The target is a response regulator transcription factor from Gallaecimonas pentaromativorans, or possibly one domain of it: MSTPSLVAIVDDEAPIRAALNSLVRVLGYQAVEFDCAEAFLASAAYSHSQCQCLIVDVQMPGMSGLELLDKLKNEANPLPVIIISAHFESKTKQKPDGALCMLSKPFSAEQMIACLDEALSA

The starting binder is a 113-residue nanobody: DVQLVESGGGLVQPGGSLRLSCAASESTSSLGSIAWYRQGPGEQRELVAVILSSDSTAYADSVKGRFTISRDNAKNMVYLLMSNLRPEDTAVYYCNRNIWGPWGQGTQVTVSS

Predicted structure:
Amino acid sequence: MSTPSLVAIVDDEAPIRAALNSLVRVLGYQAVEFDCAEAFLASAAYSHSQCQCLIVDVQMPGMSGLELLDKLKNEANPLPVIIISAHFESKTKQKPDGALCMLSKPFSAEQMIACLDEALSA
Amino acid sequence: DVQLVESGGGLVQPGGSLRLSCAASESTSSLGSIAWYRQGPGEQRELVAVILSSDSTAYADSVKGRFTISRDNAKNMVYLLMSNLRPEDTAVYYCNRNIWGPWGQGTQVTVSS
Repeated sequence: MSTPSLVAIVDDEAPIRAALNSLVRVLGYQAVEFDCAEAFLASAAYSHSQCQCLIVDVQMPGMSGLELLDKLKNEANPLPVIIISAHFESKTKQKPDGALCMLSKPFSAEQMIACLDEALSA
Repeated sequence: DVQLVESGGGLVQPGGSLRLSCAASESTSSLGSIAWYRQGPGEQRELVAVILSSDSTAYADSVKGRFTISRDNAKNMVYLLMSNLRPEDTAVYYCNRNIWGPWGQGTQVTVSS
């Protein structure tokens, strides 16, 4: 309301990060981008709990999005996490334990907006 | 999935208006959620407006108060009404159901005096 919520975006592909950043900002939130999970973990967004939602891709060099999710779960971190994954990975059909949403690529703006509303409006 | 076709672009003077249209290339019962994007020369594609299935809308700060996204259910069309156009609005405009591709051909908007 008075201070826009901050959404962290972790994806190693710059065009995808840019698209997500643009959507998040259009919805009235702030966004911060990271090209890997390790960069997020080194940031104030993580260490000082400055973000209210994390969007993370499963397949990245280094720590995967699922490994990052498990780390947050093991810390009992209440940060809402939205997992995005490639079409092949979505064939497991189960939302990972601890994630708020899982979206398979390609996904619509409406699908991501619904996840963000749940993460940030509750 | 559904191929979308953009139209309505053109050359306009600063301060002018244009209405862009987004339609399915084949008959369909509903377009659902539609977003308009634009890409200027050498720039990344940016989202400028979105309309949800509920008809809720949102806009980028750079176009708020100047652009209006709307839906015509009778025609199964989504429009982007652009008013008070500025040279920085010059771009190819695309509509899409997804936050990235696949992309159509887009429609060129050129704002020049």

Numbering runs sequentially along each chain, with no antibody scheme applied. On one side of the site, the target's helical stretch from A14 to L27 presents the hydrophobic I16, A19, L20, L23, V26 and L27, with the polar S22 among them. On the other, its loop of K105, P106, F107 and S108 leads into a helix carrying A109, E110, M112 and I113.

In the starting complex, the binder's CDR3 bridges the two sides. Its I99 lies against target L20, F107 and A109, its W100 against I16, K105 and F107, and its R97 makes a main-chain hydrogen bond with A109. Framework L47 meets target S22, L23 and V26, while S33 in CDR1 and S53 in CDR2 converge on target E110. All structures and outcomes here are computed, and none is measured.

The first step is Y59D in the binder's CDR2, and the verdict on predicted binding is about even. The tyrosine only grazes target V26, and so does the aspartate. Elsewhere, binder S33 gains hydrogen bonding to target E110 and binder V50 meets V26, while binder L47 loses its hydrogen bond to S22 and W100 draws away from K105 and F107. These shifts may cancel out. The starting design remains the reference, meaning the best so far and the basis for the next change.

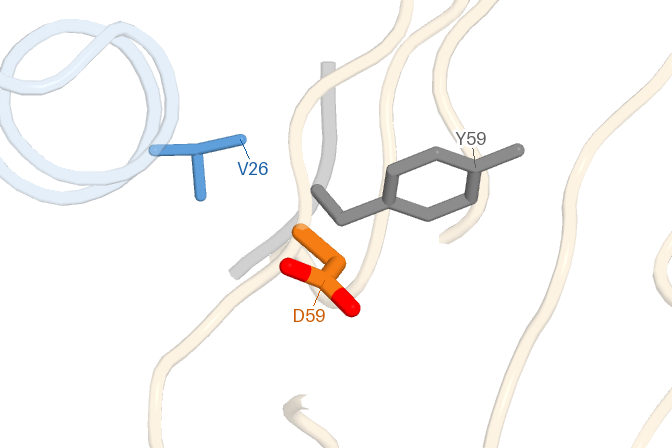
Y59D beside target V26, with the old side chain in gray, the new one in orange and the target in blue. These views use one predicted model apiece and draw its polar contacts as dashes; the description keeps to bonds found in a majority of the models.

The binder is next modified through S33M in CDR1, and its predicted affinity falls sharply. Serine sits against target E110, but with methionine the complex cannot be placed reliably, so there are no new contacts to read. A long side chain probably lacks room here. The serine stays.

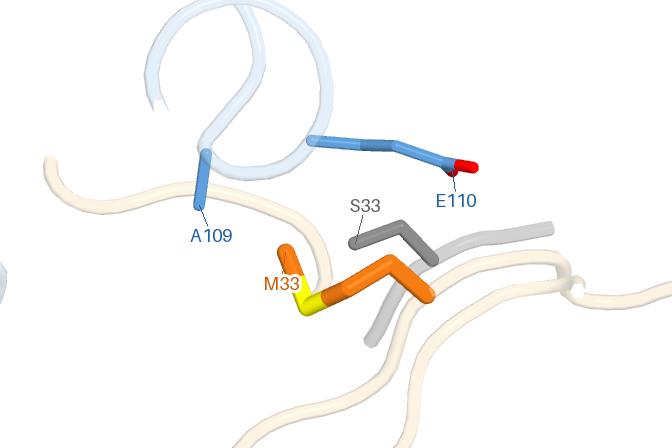
S33M in the binder, with target A109 and E110.

Here we examine W100T in CDR3, which enhances predicted binding. The tryptophan covers target I16, K105 and F107, and threonine keeps I16 and F107 while giving up K105. Next door, binder I99 gains a backbone-to-backbone hydrogen bond with target F107. My reading is that removing the bulky indole lets CDR3 settle against the main chain of the target loop. T100 goes into the reference.

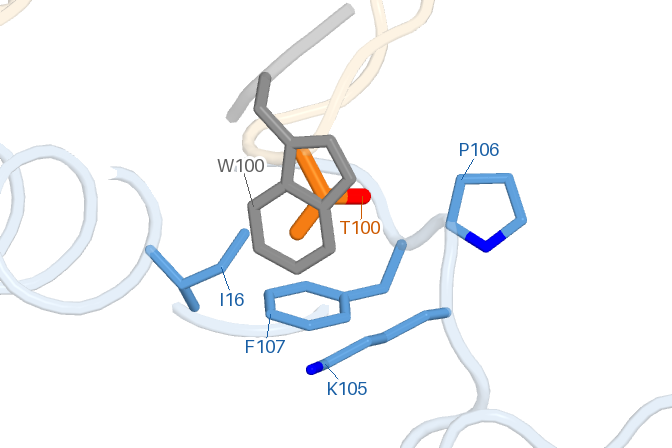
W100T with target I16, K105, P106 and F107.

For T100I in the binder, the computed verdict is essentially no difference. Isoleucine, branched like threonine but wholly nonpolar, keeps target I16 and F107 and reaches K105. Binder S33 also gains a hydrogen bond to the backbone of target E110, and binder I99 meets target M112. The added contacts bring no clear benefit, and the reference keeps T100.

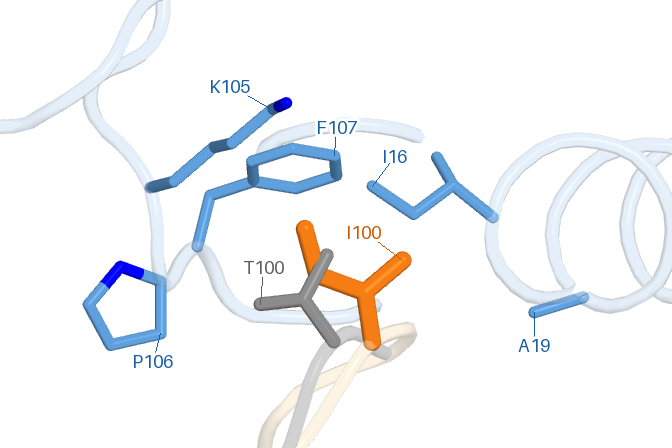
T100I among target I16, A19, K105, P106 and F107.

With N98T, also in CDR3, the binder's modelled affinity rises. Both asparagine and threonine rest on target P106 and F107, and the only other difference is that binder L47 stops packing against target S22, so the contacts do not explain the gain. A compact, beta-branched residue may help hold the loop in shape. T98 is carried forward.

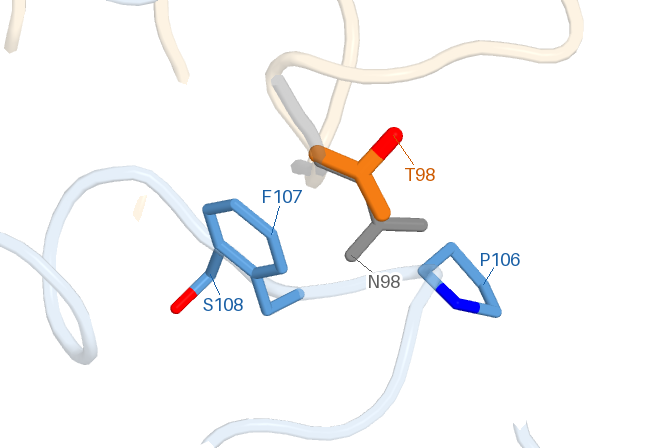
N98T beside target P106, F107 and S108.

The next step examines T98F, I99D and G101W together, and predicted binding is greatly diminished. In the reference, binder T98 lies on target P106 and F107, binder I99 sits among L20, F107 and A109, and binder G101 just brushes P106. The variant has no trustworthy bound arrangement. Burying a carboxylate in a hydrophobic patch should be costly, and the new aromatic rings could crowd the loop, but the changes cannot be judged separately. None is kept.

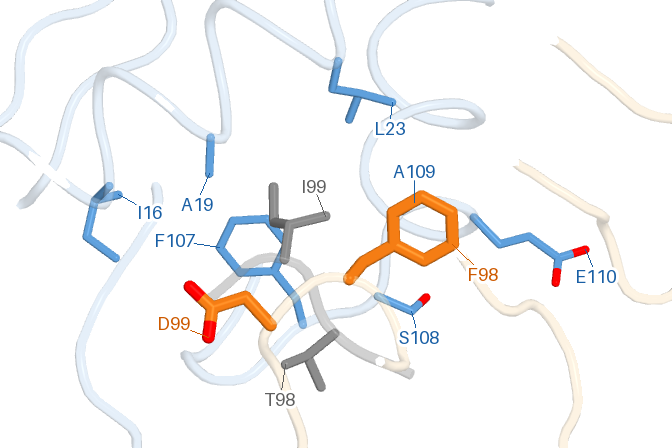
I99D and T98F laid onto the earlier design's pose, with target I16, A19, L23 and F107 to E110.

The verdict on T98R alone is much weaker predicted binding. Arginine contacts target P106 and F107 just as threonine does, and binder I99 even adds target A19 and S108, so lost packing is not the explanation. A long, flexible, charged side chain may simply be expensive to confine here, which would fit threonine also outperforming asparagine. The reference retains T98.

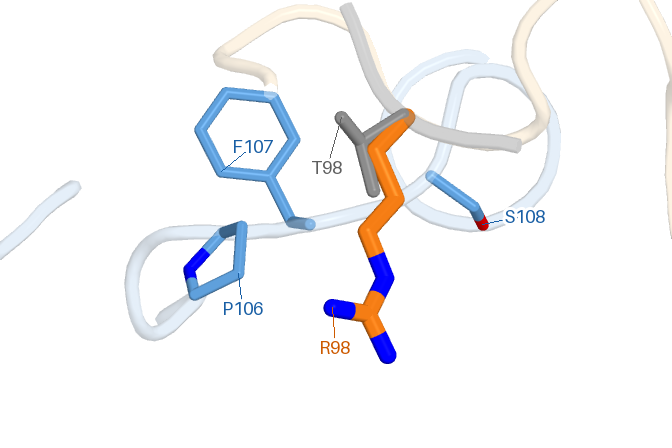
T98R with target P106, F107 and S108.

The binder is modified again through T100I, now with T98 in place, and its expected affinity falls. Isoleucine adds target K105 and P106 to the I16 and F107 that threonine touches. Binder L47 regains its packing on target S22, while binder I99 trades target L20 for L23. That shift may mean the larger residue unseats its neighbour. A change that is neutral in one background can evidently cost something in another, and T100 stays.

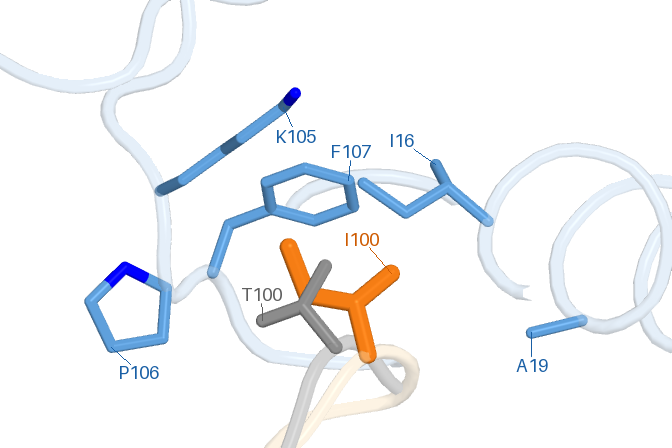
T100I in the T98 background, with target I16, A19, K105, P106 and F107.

Here S33N, L52Q and R97T are examined, one in each CDR, and together they diminish modelled binding. Binder residue 33 still lies against target E110, and residue 97 still only skims S108 and A109. The visible difference is at binder position 52, where leucine rests on target E110 and glutamine moves to I113. Less cover for the glutamate could matter, although any of the changes might be responsible. The reference is unchanged.

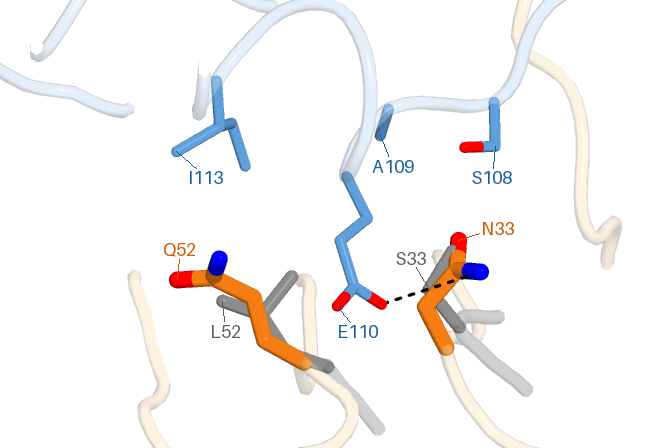
S33N and L52Q near target S108, A109, E110 and I113.

For T100F, the verdict is weaker predicted binding. The ring retains target I16 and F107 and extends to A19 and K105. Tryptophan, isoleucine and phenylalanine all touch more of the target than threonine does, and none improves on it. I infer that a small, partly polar residue suits this spot beside the target's lysine better than extra hydrophobic bulk. Threonine is retained.

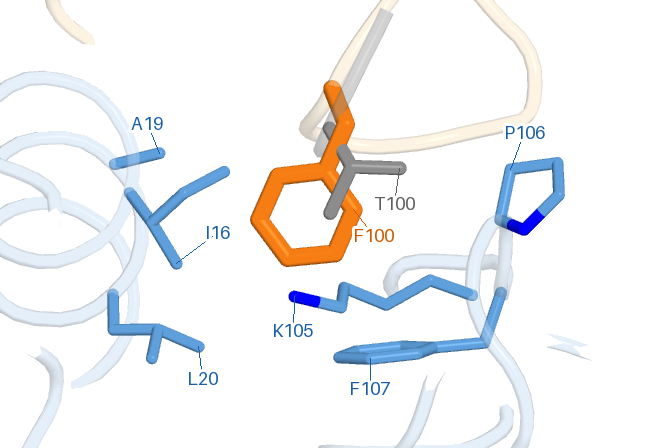
T100F with target I16, A19, L20 and K105 to F107.

Through I99L, the binder changes only the branching of a side chain, and its computed affinity rises. Leucine preserves the contacts with target L20, F107 and A109 and the main-chain bond to F107, and it adds A19, L23 and S108. Binder T100 also picks up target P106, and framework Q44 meets target A14 and P15. Moving the branch away from the backbone seems to fill the hollow between helix and loop more fully. L99 joins the reference.

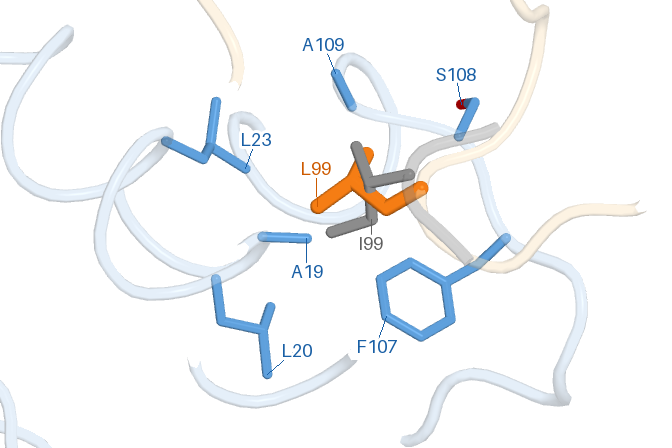
I99L among target A19, L20, L23, F107, S108 and A109.

Next we examine I34V, A58I and L99M, a combination that enhances predicted binding. Binder residue 34 has no persistent contact with the target in either form. At binder position 58, alanine hardly reaches target V26, whereas isoleucine packs against L27, extending the hydrophobic contact along the helix. Methionine at 99 keeps the same partners as leucine, along with the backbone bond. Binder V50 gains target A109, while binder Q44 leaves A14 and P15 and T98 leaves F107. The contact with L27 is an attractive explanation, but this step does not isolate it. All three changes enter the reference.

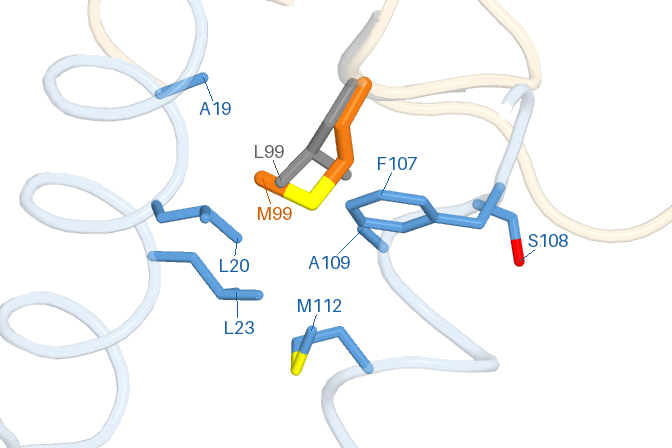
L99M with target A19, L20, L23, F107 to A109 and M112.

The verdict on S53T in CDR2 is that predicted binding holds steady. Serine and threonine both hydrogen-bond to target E110 through backbone and side chain. The hydroxyl is preserved, and the extra methyl appears to be tolerated without adding anything. The reference keeps S53.

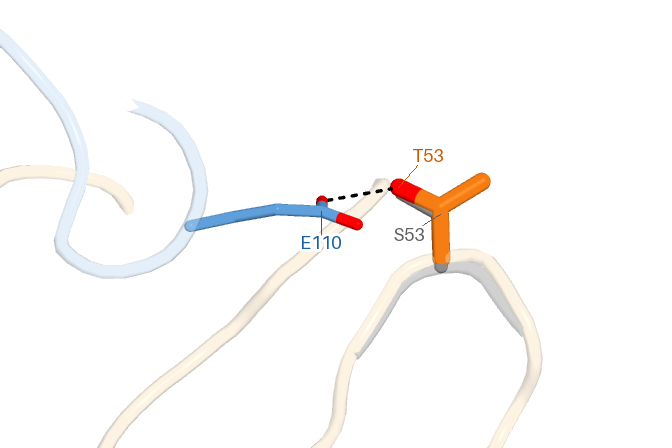
S53T beside target E110.

When the binder is modified through S33T, I58A and M99L, its modelled affinity falls steeply. Binder T33 adds a hydrogen bond to target E110, but binder L52 loses its packing on that glutamate and S53 its backbone bond to it. Binder A58 gives up target L27 for a glancing touch on V26, and L99 lacks methionine's contact with S108. Binder V50 also leaves target A109, while T98 regains F107. Two of the changes restore earlier residues, so the loss may combine reduced hydrophobic packing with a disturbance around E110. The set is dropped.

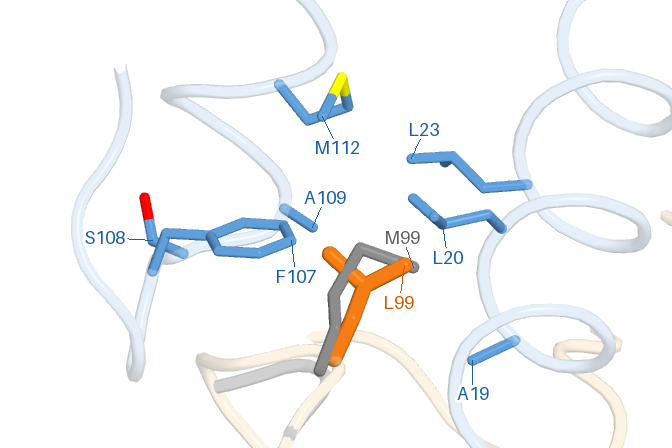
M99L with target A19, L20, L23, F107 to A109 and M112.

Here S53P is examined, and predicted binding is diminished. Proline still touches target E110, but it has neither a hydroxyl nor a backbone NH, and the serine's hydrogen bonds disappear. Since threonine keeps those bonds and is tolerated, hydrogen bonding is probably what this position contributes, though proline may also strain the loop. S53 stays.

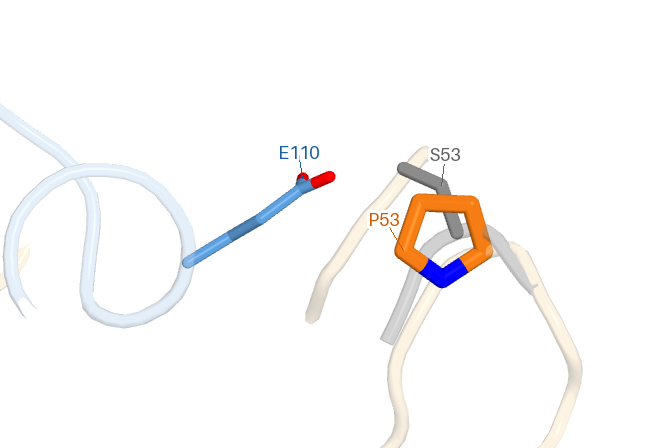
S53P beside target E110.

For Y59D, now made on the current reference, the computed verdict is again little difference in binding. Either side chain makes only marginal contact with target V26. The same result in two backgrounds suggests that binder position 59 is peripheral, and the tyrosine remains.

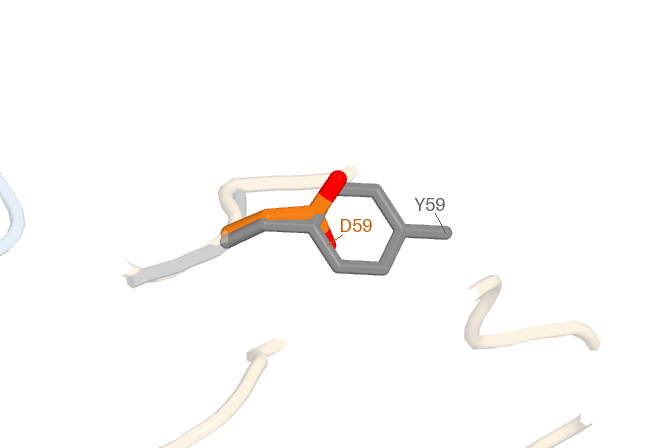
Y59D in the binder, with no target residue near enough to be drawn.

The best design overall carries I34V, A58I, N98T, I99M and W100T. It is predicted to bind far better than the starting nanobody, and its interface is modelled with confidence. Its sequence is: DVQLVESGGGLVQPGGSLRLSCAASESTSSLGSVAWYRQGPGEQRELVAVILSSDSTIYADSVKGRFTISRDNAKNMVYLLMSNLRPEDTAVYYCNRTMTGPWGQGTQVTVSS

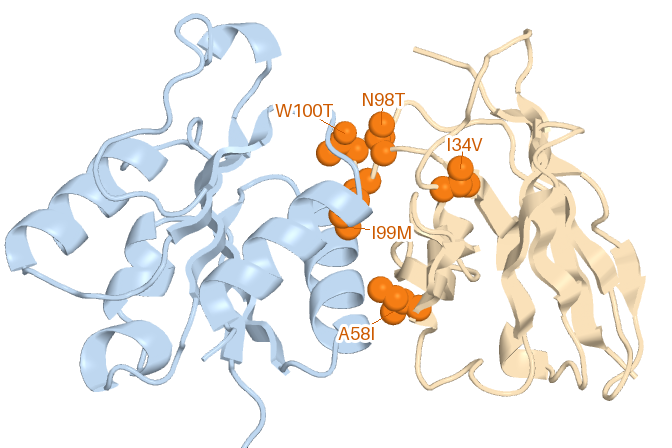
The whole final complex, with the target in pale blue, the binder in pale orange and the side chains that differ from the start as orange spheres.

Against this target, the predictions favor a CDR3 with a hydrophobic anchor between small neighbours. Binder position 99 is that anchor, lying among target A19, L20, L23, F107, S108 and A109 and pairing its backbone with F107. Leucine does better there than isoleucine, and methionine serves in the best design, although it is never tested alone. Threonine is preferred on both sides, at 98 against target P106 and at 100 against I16, P106 and F107.

Further along the target helix, the favored design has framework L47 on S22, L23 and V26, and an aliphatic I58 reaching L27. Across the site, binder V50 covers target A109, and target E110 is surrounded by the binder's small S33, its nonpolar L52 and a hydrogen-bonding serine at 53, where threonine does about as well. The predictions argue against methionine at 33, proline at 53, arginine at 98 and large hydrophobic residues at 100, and, less directly, against a negative charge at 99. They favor side chains that fit their positions and preserve the hydrogen bonds over those that merely touch more of the target.